Engineer: The target is a PRC-barrel domain-containing protein from Sphingomonadales, possibly just one domain of it. The site is mostly loops, and the design is a 73-residue minibinder.

Target sequence: MSGPEAENPGDLIASDRVEGTAVYNRAGDRLGHISNFMVDKRSGQVRYAVLSFGGFLGLGNDRYPLPWSILNYNKDKGGYVVDLDREKLDEAPRHLPGVQPDYDEAYGRSVFSYYGLIYPW

Starting binder: SLSEKDLIYYAKQLARWFKRAKTEARRRQIANAMYNLYIKFAGYTVDELIELLKEYLSSEKLEYLREYIKSLQ

Backbone model:
């Protein structure tokens, strides 16, 4: 499943086209795709990109909230590149489809810390 | 395949969110996820699921889950 980002002009993406945008590691392997963004209701800032990756047949893919700053858009691939591999994701904070985290401060700190970042809010 | 490690990971996570849930809709959402993962997918009985969750949830919350999940079967 890949996102057809290559058809979007300029530096913007419509919010309803975010779902399905491909995510690759630095080696060019496709890890999965964007499920959604988590956007701050007041500032409009994207705090997390939620990666759909892994999971189990019949249960669906897991959801991995990724700090927004670790994603880099690649025009040639039509998707995002992250410096992550399957080993890093095996132990990453994740949740089942259909039940999202509370996204409280404690959760945010644990996610950012896992990826080596300071939680800025 | 789901490992025992995965099942423990999700149990802790879902229990934490269930404990902190502020609305009935949120409680049902979390309980539905427990039902789908443990009962439908992983083949647990309700008693086995409750036994797994005993270390994370109060007796009151466990009884709620037992009754709600039985109603889904």
């Amino acid at each position: 499943m890949s996102g057809p980002e290559a058809e979007n002009p300029g530096d913007l993406i419509a919010s309803d086209r975010v779902e399905g945008t491909a995510v690759y590691n630095r080696a060019g392997d496709r890890l999965g795709h964007i499920s959604n963004f988590m956007v701050d209701k007041r500032s409009g800032q994207v705090r997390y990109a939620v990666l759909s990756f892994g999971g189990f047949l019949g249960l669906g893919n897991d959801r991995y909230p990724l700090p927004w700053s670790i994603l880099n858009y690649n025009k040639d691939k039509g998707g995002y590149v992250v410096d992550l591999d399957r080993e890093k994701l095996d132990e990453a904070p994740r949740h089942l489809p259909g039940v999202q985290p509370d996204y409280d401060e404690a959760y945010g700190r644990s996610v950012f810390s896992y990826y080596g970042l300071i939680y800025p809010w | 395949s789901l490992s025992e490690k995965d099942l423990i990971y999700y149990a802790k996570q879902l229990a934490r969110w269930f404990k902190r849930a502020k609305t009935e809709a949120r409680r049902r959402q979390i309980a539905n996820a427990m039902y789908n993962l443990y009962i439908k997918f992983a083949g647990y009985t309700v008693d086995e699921l409750i036994e797994l969750l005993k270390e994370y949830l109060s007796s009151e919350k466990l009884e709620y889950l037992r009754e709600y999940i039985k109603s889904l079967q």

Analyst: Every structure and binding effect here is computed, not measured. Binder helices 1 and 2 face the target around Phe56 to Asp62 and Glu91 to Asp104. Edits are always to the binder, and each variant is compared with the parent, the best design so far.

Engineer: Does the Tyr10 to Phe variant outperform the starting design?

Analyst: No, it is predicted to underperform badly. On helix 1, Tyr10 hydrogen-bonds to target Asp62 and Arg94. Phe rests against target Arg94, His95 and Leu96 but makes neither bond, suggesting that the missing hydroxyl matters.

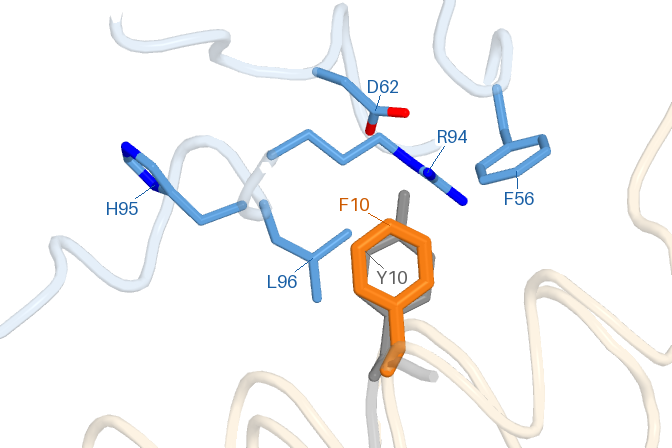
Tyr10 to Phe, with the old side chain gray, the new one orange, and target Phe56, Asp62, Arg94, His95 and Leu96 blue. Only one of the repeated predictions is pictured each time, with dashes for its possible hydrogen bonds; only those that persist from model to model count as bonds in the text.

Engineer: Do Leu2 to Ile and Leu37 to Phe make it bind better?

Analyst: Yes, predicted binding goes up, and this becomes the parent. Loop position 2 still touches target Phe56. On helix 2, Phe37 keeps leucine's contacts with target Leu59 and Leu96 and adds Phe56. The ring may fill this hydrophobic patch better, though neither edit can be credited alone.

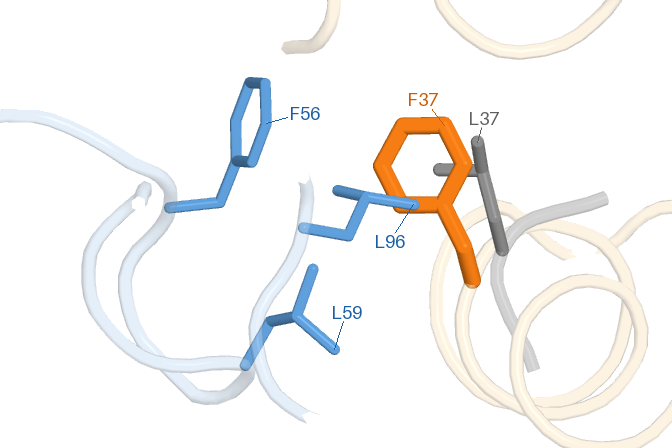
Leu37 to Phe beside target Phe56, Leu59 and Leu96.

Engineer: Is binding preserved, improved or reduced following Tyr9 to Arg?

Analyst: Sharply reduced, in the prediction. Tyr9, on helix 1, lies against target Arg94 and hydrogen-bonds to its backbone. The variant has no reliable placement, so repulsion between the two arginines is only a plausible explanation.

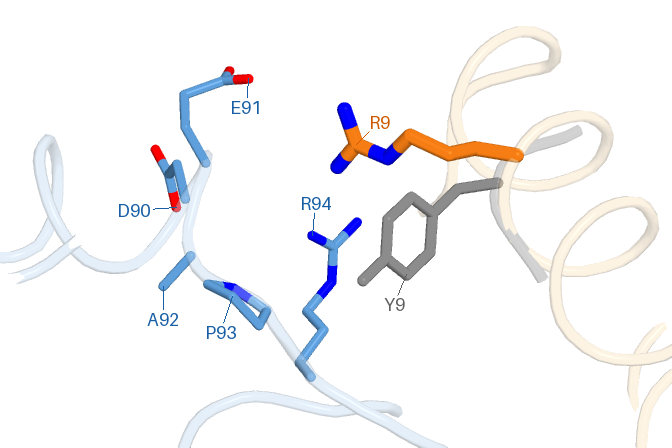
Tyr9 to Arg laid onto the parent's pose, near target Asp90 through Arg94.

Engineer: If we change Arg20 to Met, do we lose affinity?

Analyst: No, predicted affinity is kept, and the parent stays. Arg20, on helix 1, forms a salt bridge with target Asp104, which Met only grazes. That charge pair appears to add little.

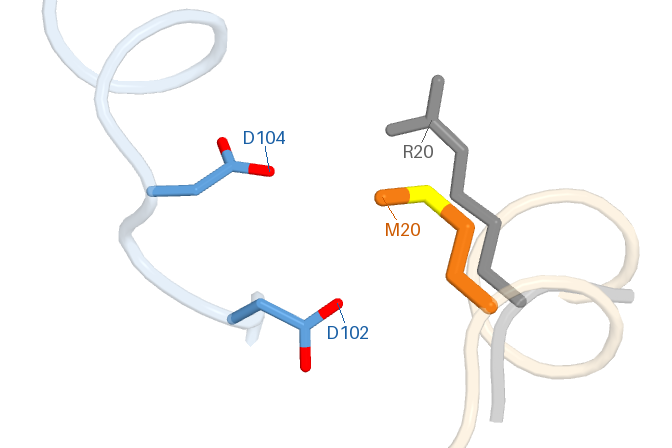
Arg20 to Met near target Asp102 and Asp104.

Engineer: Does Tyr10 to Trp outperform the parent?

Analyst: No, its computed binding is far worse. Besides its hydrogen bonds, the parent's Tyr10 nestles against target Phe56, His95 and Leu96. The variant's pose is uncertain, but the bulkier indole probably cannot reproduce that arrangement.

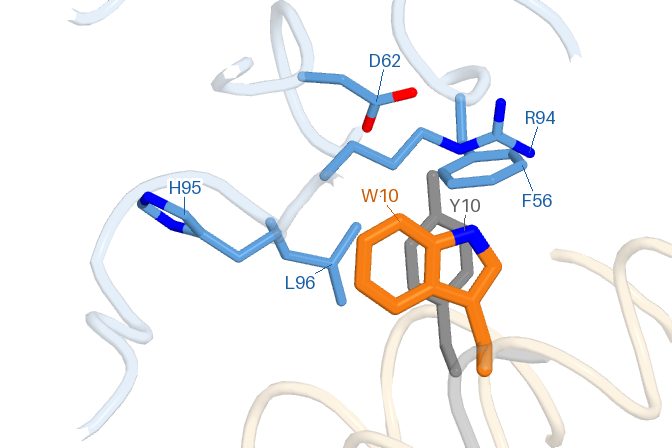
Tyr10 to Trp among target Phe56, Asp62, Arg94, His95 and Leu96.

Engineer: Does Tyr9 to Asp with Tyr10 to Ile improve binding?

Analyst: No, it is predicted to bind far worse. Both rings that hydrogen-bond to target Arg94 are gone, and no dependable pose emerges. Asp might seem a good partner for arginine, but its effect cannot be separated from that of Ile.

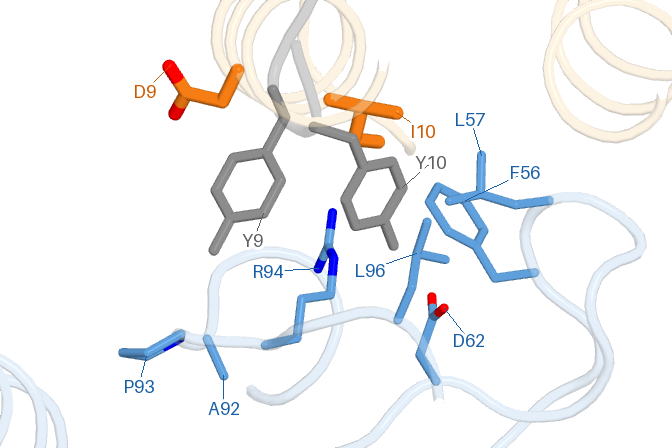
Tyr9 to Asp and Tyr10 to Ile near target Phe56, Asp62, Arg94 and Leu96.

Engineer: What happens to binding following Ala33 to Tyr?

Analyst: Modelled binding is greatly reduced. Ala33, on helix 2, sits against target Val99. Tyr reaches target Leu96 through Val99 and bonds to the Pro97 backbone, but binder Tyr10 loses its hydrogen bond to target Arg94. The added bulk seems to disturb more valuable contacts.

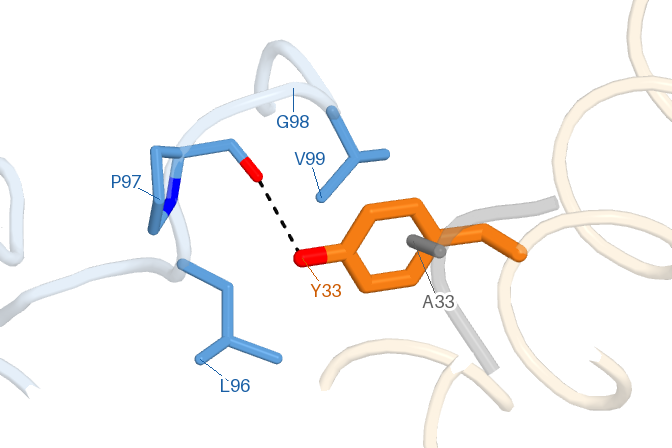
Ala33 to Tyr beside target Leu96, Pro97, Gly98 and Val99.

Engineer: Does Arg20 to His cost us affinity?

Analyst: No, expected affinity holds, with no change of parent. The salt bridge to target Asp104 disappears and His merely brushes target Asp102, again suggesting that the bridge is dispensable.

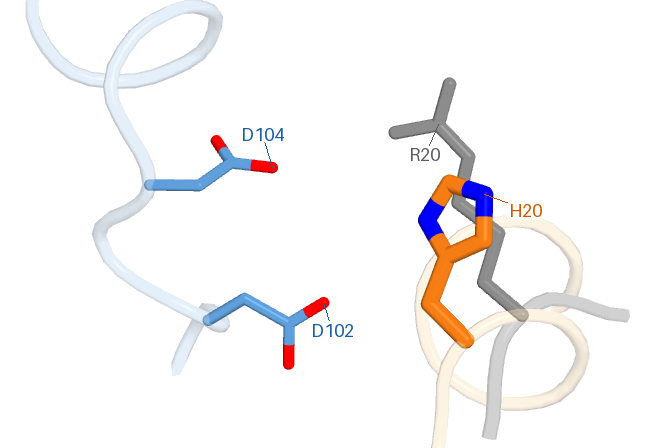
Arg20 to His near target Asp102 and Asp104.

Engineer: Does the Ile30 to Val variant beat the parent?

Analyst: No, they are predicted to perform alike, so Ile stays. Either side chain at this helix 2 position hardly reaches target Val99, so trimming one carbon probably changes little.

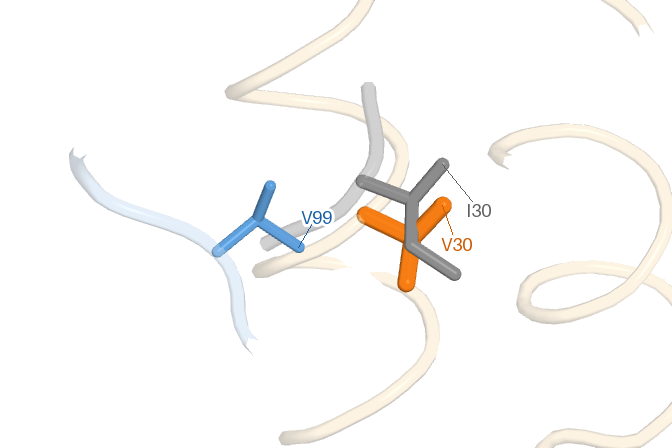
Ile30 to Val beside target Val99.

Engineer: Does Phe41 to Gln make it bind better?

Analyst: No, computed binding stays about the same, and the edit is not kept. Phe41, on helix 2, covers target Phe56 through Leu59. Gln makes no lasting contact, and binder Ile2, Tyr10 and Phe37 lose touch with target Phe56, though Tyr10 gains packing against target Arg94. The contacts do not explain why this costs so little.

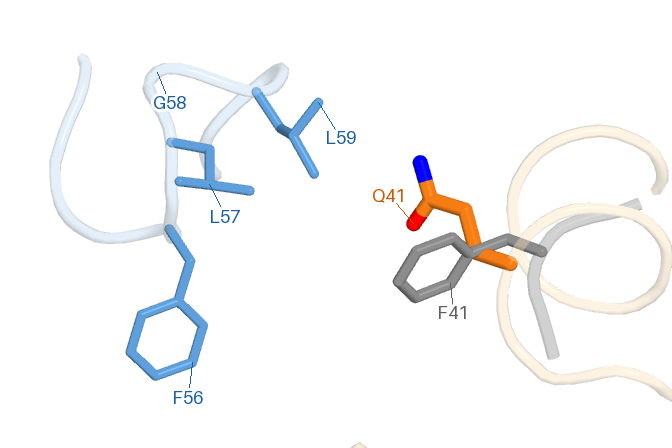
Phe41 to Gln beside target Phe56, Leu57, Gly58 and Leu59.

Engineer: Is binding preserved after Tyr10 to Glu with Arg26 to Ile?

Analyst: No, the prediction is a steep drop. Arg26, on helix 2, bonds to the target's Gln100 backbone and pairs with its Asp102; an Ile side chain can do neither. Glu10 could also repel target Asp62. With two edits and no trustworthy pose, the cause stays open.

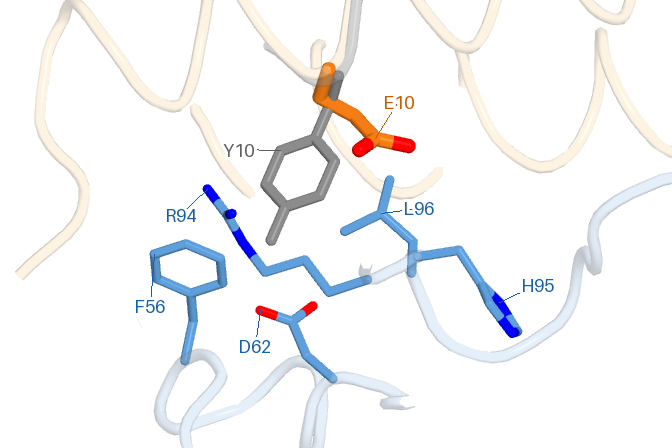
Tyr10 to Glu laid onto the parent's pose, near target Phe56, Asp62 and Arg94.

Engineer: If we change Ile30 to Trp and Phe37 to Val, do we lose affinity?

Analyst: Yes, predicted affinity falls a long way. The variant cannot be placed with confidence. Val may leave a gap where Phe37 meets target Phe56, Leu59 and Leu96, or Trp may crowd target Val99, or both.

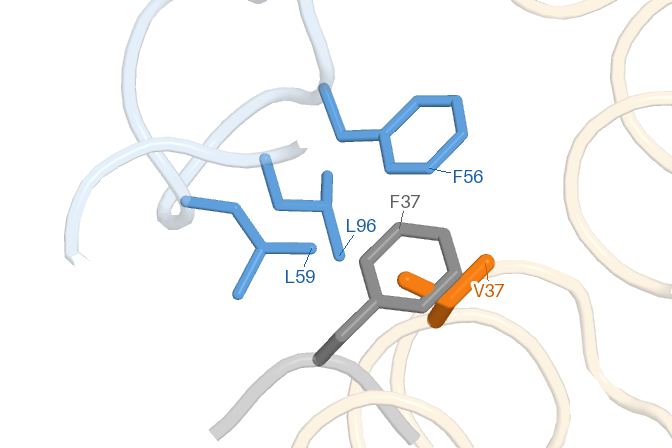
Phe37 to Val beside target Phe56, Leu59 and Leu96.

Engineer: Does Phe41 to Val outperform the parent?

Analyst: Yes, it is predicted to bind better and becomes the parent. Of the ring's target contacts, Val keeps only Leu59, while binder Tyr10 gains packing against target Arg94. Since Gln is tolerated too, the ring seems unnecessary. Val may do better because, unlike Gln, it preserves the binder's other contacts with target Phe56.

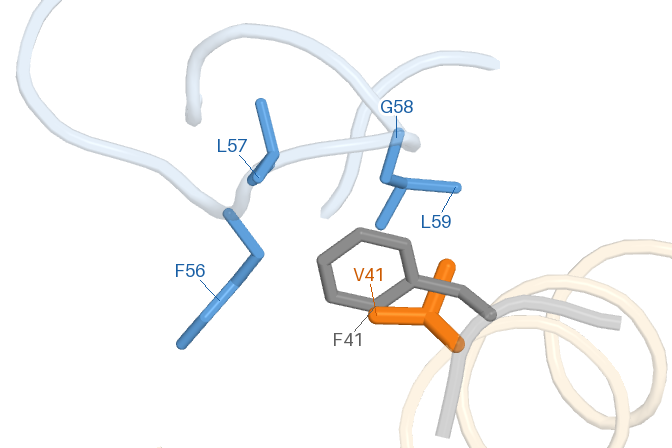
Phe41 to Val beside target Phe56, Leu57, Gly58 and Leu59.

Engineer: Does Tyr10 to Leu strengthen binding?

Analyst: No, modelled binding is far weaker. No convincing pose emerges. Leu is hydrophobic but cannot make tyrosine's hydrogen bonds to target Asp62 and Arg94, which likely contributes.

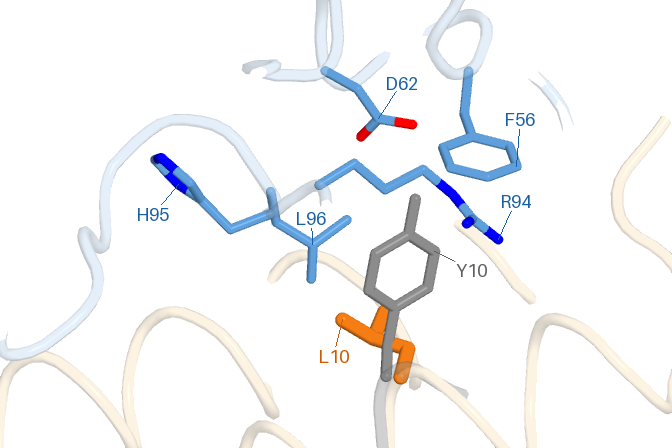
Tyr10 to Leu laid onto the parent's pose, near target Phe56, Asp62 and Arg94.

Engineer: Is binding preserved, improved or reduced following Gln13 to Asn with Trp17 to Glu?

Analyst: Heavily reduced, by prediction. On helix 1, Gln13 bonds to the target's Arg94 backbone and touches its His95; the shorter Asn holds neither. Trp17 spans target His95, Val99, Gln100 and Pro101, whereas Glu keeps only Pro101 and brings a negative charge near target Asp102. Either edit could be responsible.

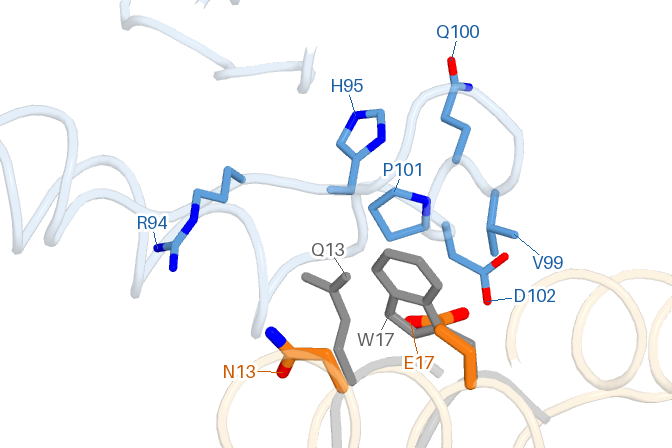
Gln13 to Asn and Trp17 to Glu near target Arg94, His95 and Val99 through Asp102.

Engineer: Do we lose affinity with Trp17 to His alone?

Analyst: Yes, computed affinity falls steeply. His touches only target Pro101, and binder Gln29 loses contact with target Val99. A small aromatic ring apparently cannot cover this loop as the broad indole does.

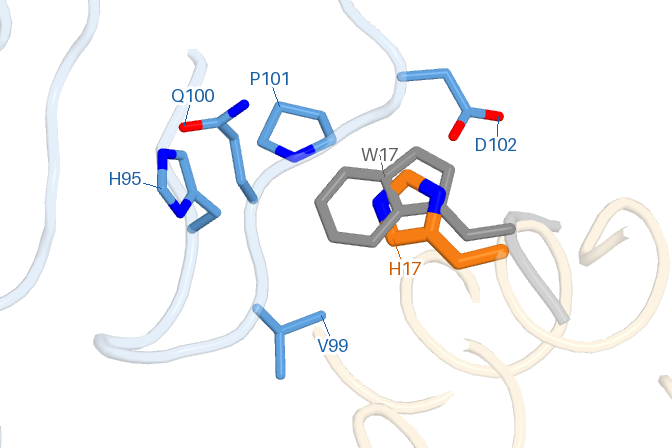
Trp17 to His near target His95 and Val99 through Asp102.

Engineer: Does the Asp6 to Met variant outperform the parent?

Analyst: No, it is predicted to underperform, though less severely. Asp6, on helix 1, touches target Phe56 and forms a salt bridge with target Arg94. Met only leans on that arginine, and binder Tyr10 loses its hydrogen bond to it. Asp may hold the arginine in position for the tyrosine.

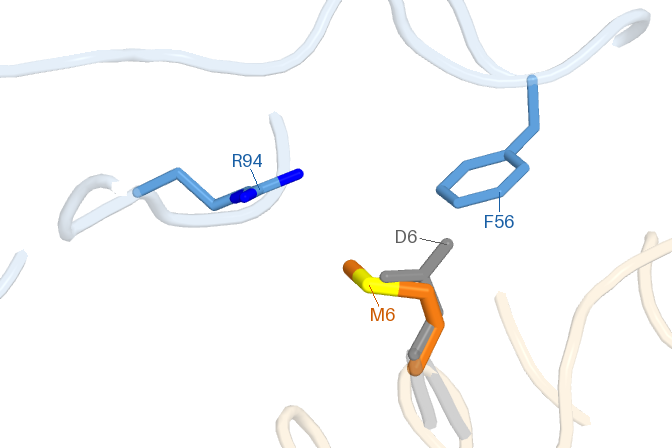
Asp6 to Met beside target Phe56 and Arg94.

Engineer: Do Tyr10 to Phe and Arg26 to Phe together improve binding?

Analyst: No, expected binding is far worse. Phe10 retains only target Phe56, and Phe26 finds no stable partner to replace target Gln100 and Asp102. Binder Leu14, Trp17 and Arg20 also lose contacts, suggesting that the whole interface shifts.

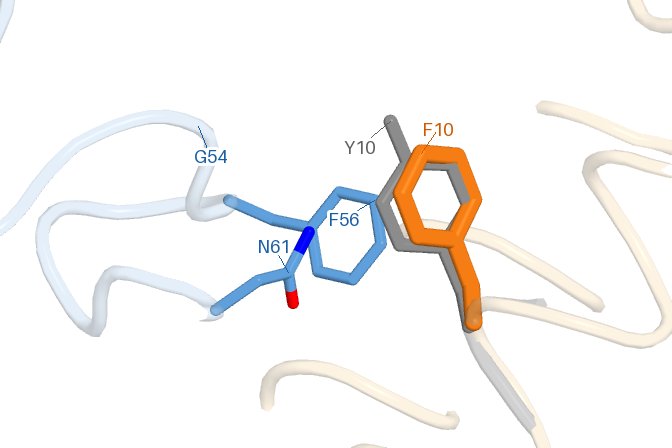
Tyr10 to Phe, with the parent laid onto the variant's pose, near target Gly54, Phe56 and Asn61.

Engineer: How does binding fare following Leu14 to Phe?

Analyst: It is predicted to be much reduced. Leu14, on helix 1, rests on target Val99, while Phe meets target Leu96 instead. The ring may fit poorly, but that swap alone does not explain so large a loss.

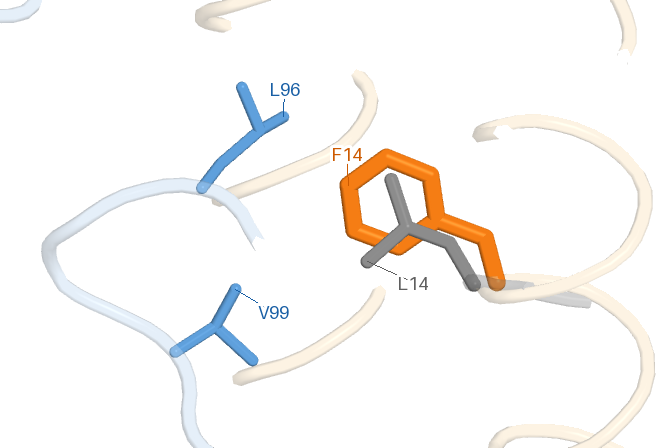
Leu14 to Phe beside target Leu96 and Val99.

Engineer: Which design is best overall?

Analyst: The one carrying Leu2 to Ile, Leu37 to Phe and Phe41 to Val. It is predicted to bind far better than the start, with a confidently modelled interface.

Final binder: SISEKDLIYYAKQLARWFKRAKTEARRRQIANAMYNFYIKVAGYTVDELIELLKEYLSSEKLEYLREYIKSLQ

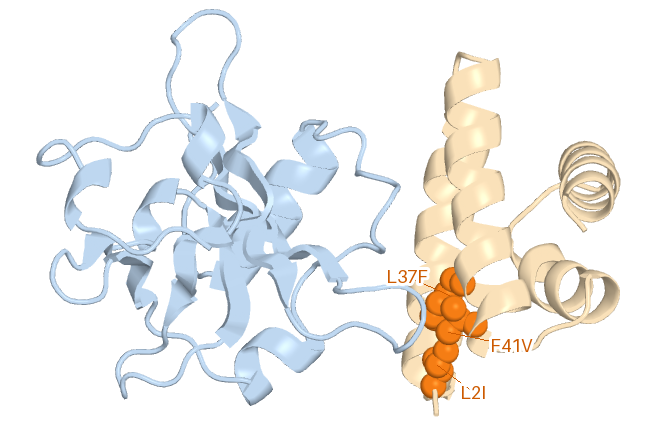
The final complex, with the target pale blue, the binder pale orange and side chains that differ from the start as orange spheres.

Engineer: What does this target want from a binder?

Analyst: The predictions favor a polar network around target Arg94: Asp at binder position 6 for the salt bridge, Tyr at 9 for packing and a backbone bond, and Tyr at 10, whose hydroxyl also reaches target Asp62. Near target Val99, they favor the binder's broad Trp17, aliphatic Leu14 and small Ala33. Binder Gln13 and Arg26 look worth keeping, though neither is changed alone.

Against the target's Phe56 and Leu59 patch, they favor binder Phe37 together with Ile2, and a compact Val41. Binder positions 20 and 30 have some freedom, accepting Met or His at the first and Val at the second. They disfavor replacing binder Tyr10, shrinking Trp17, removing the charge at 6, placing Arg at 9, or putting large rings at 14 or 33, even when a ring adds contacts.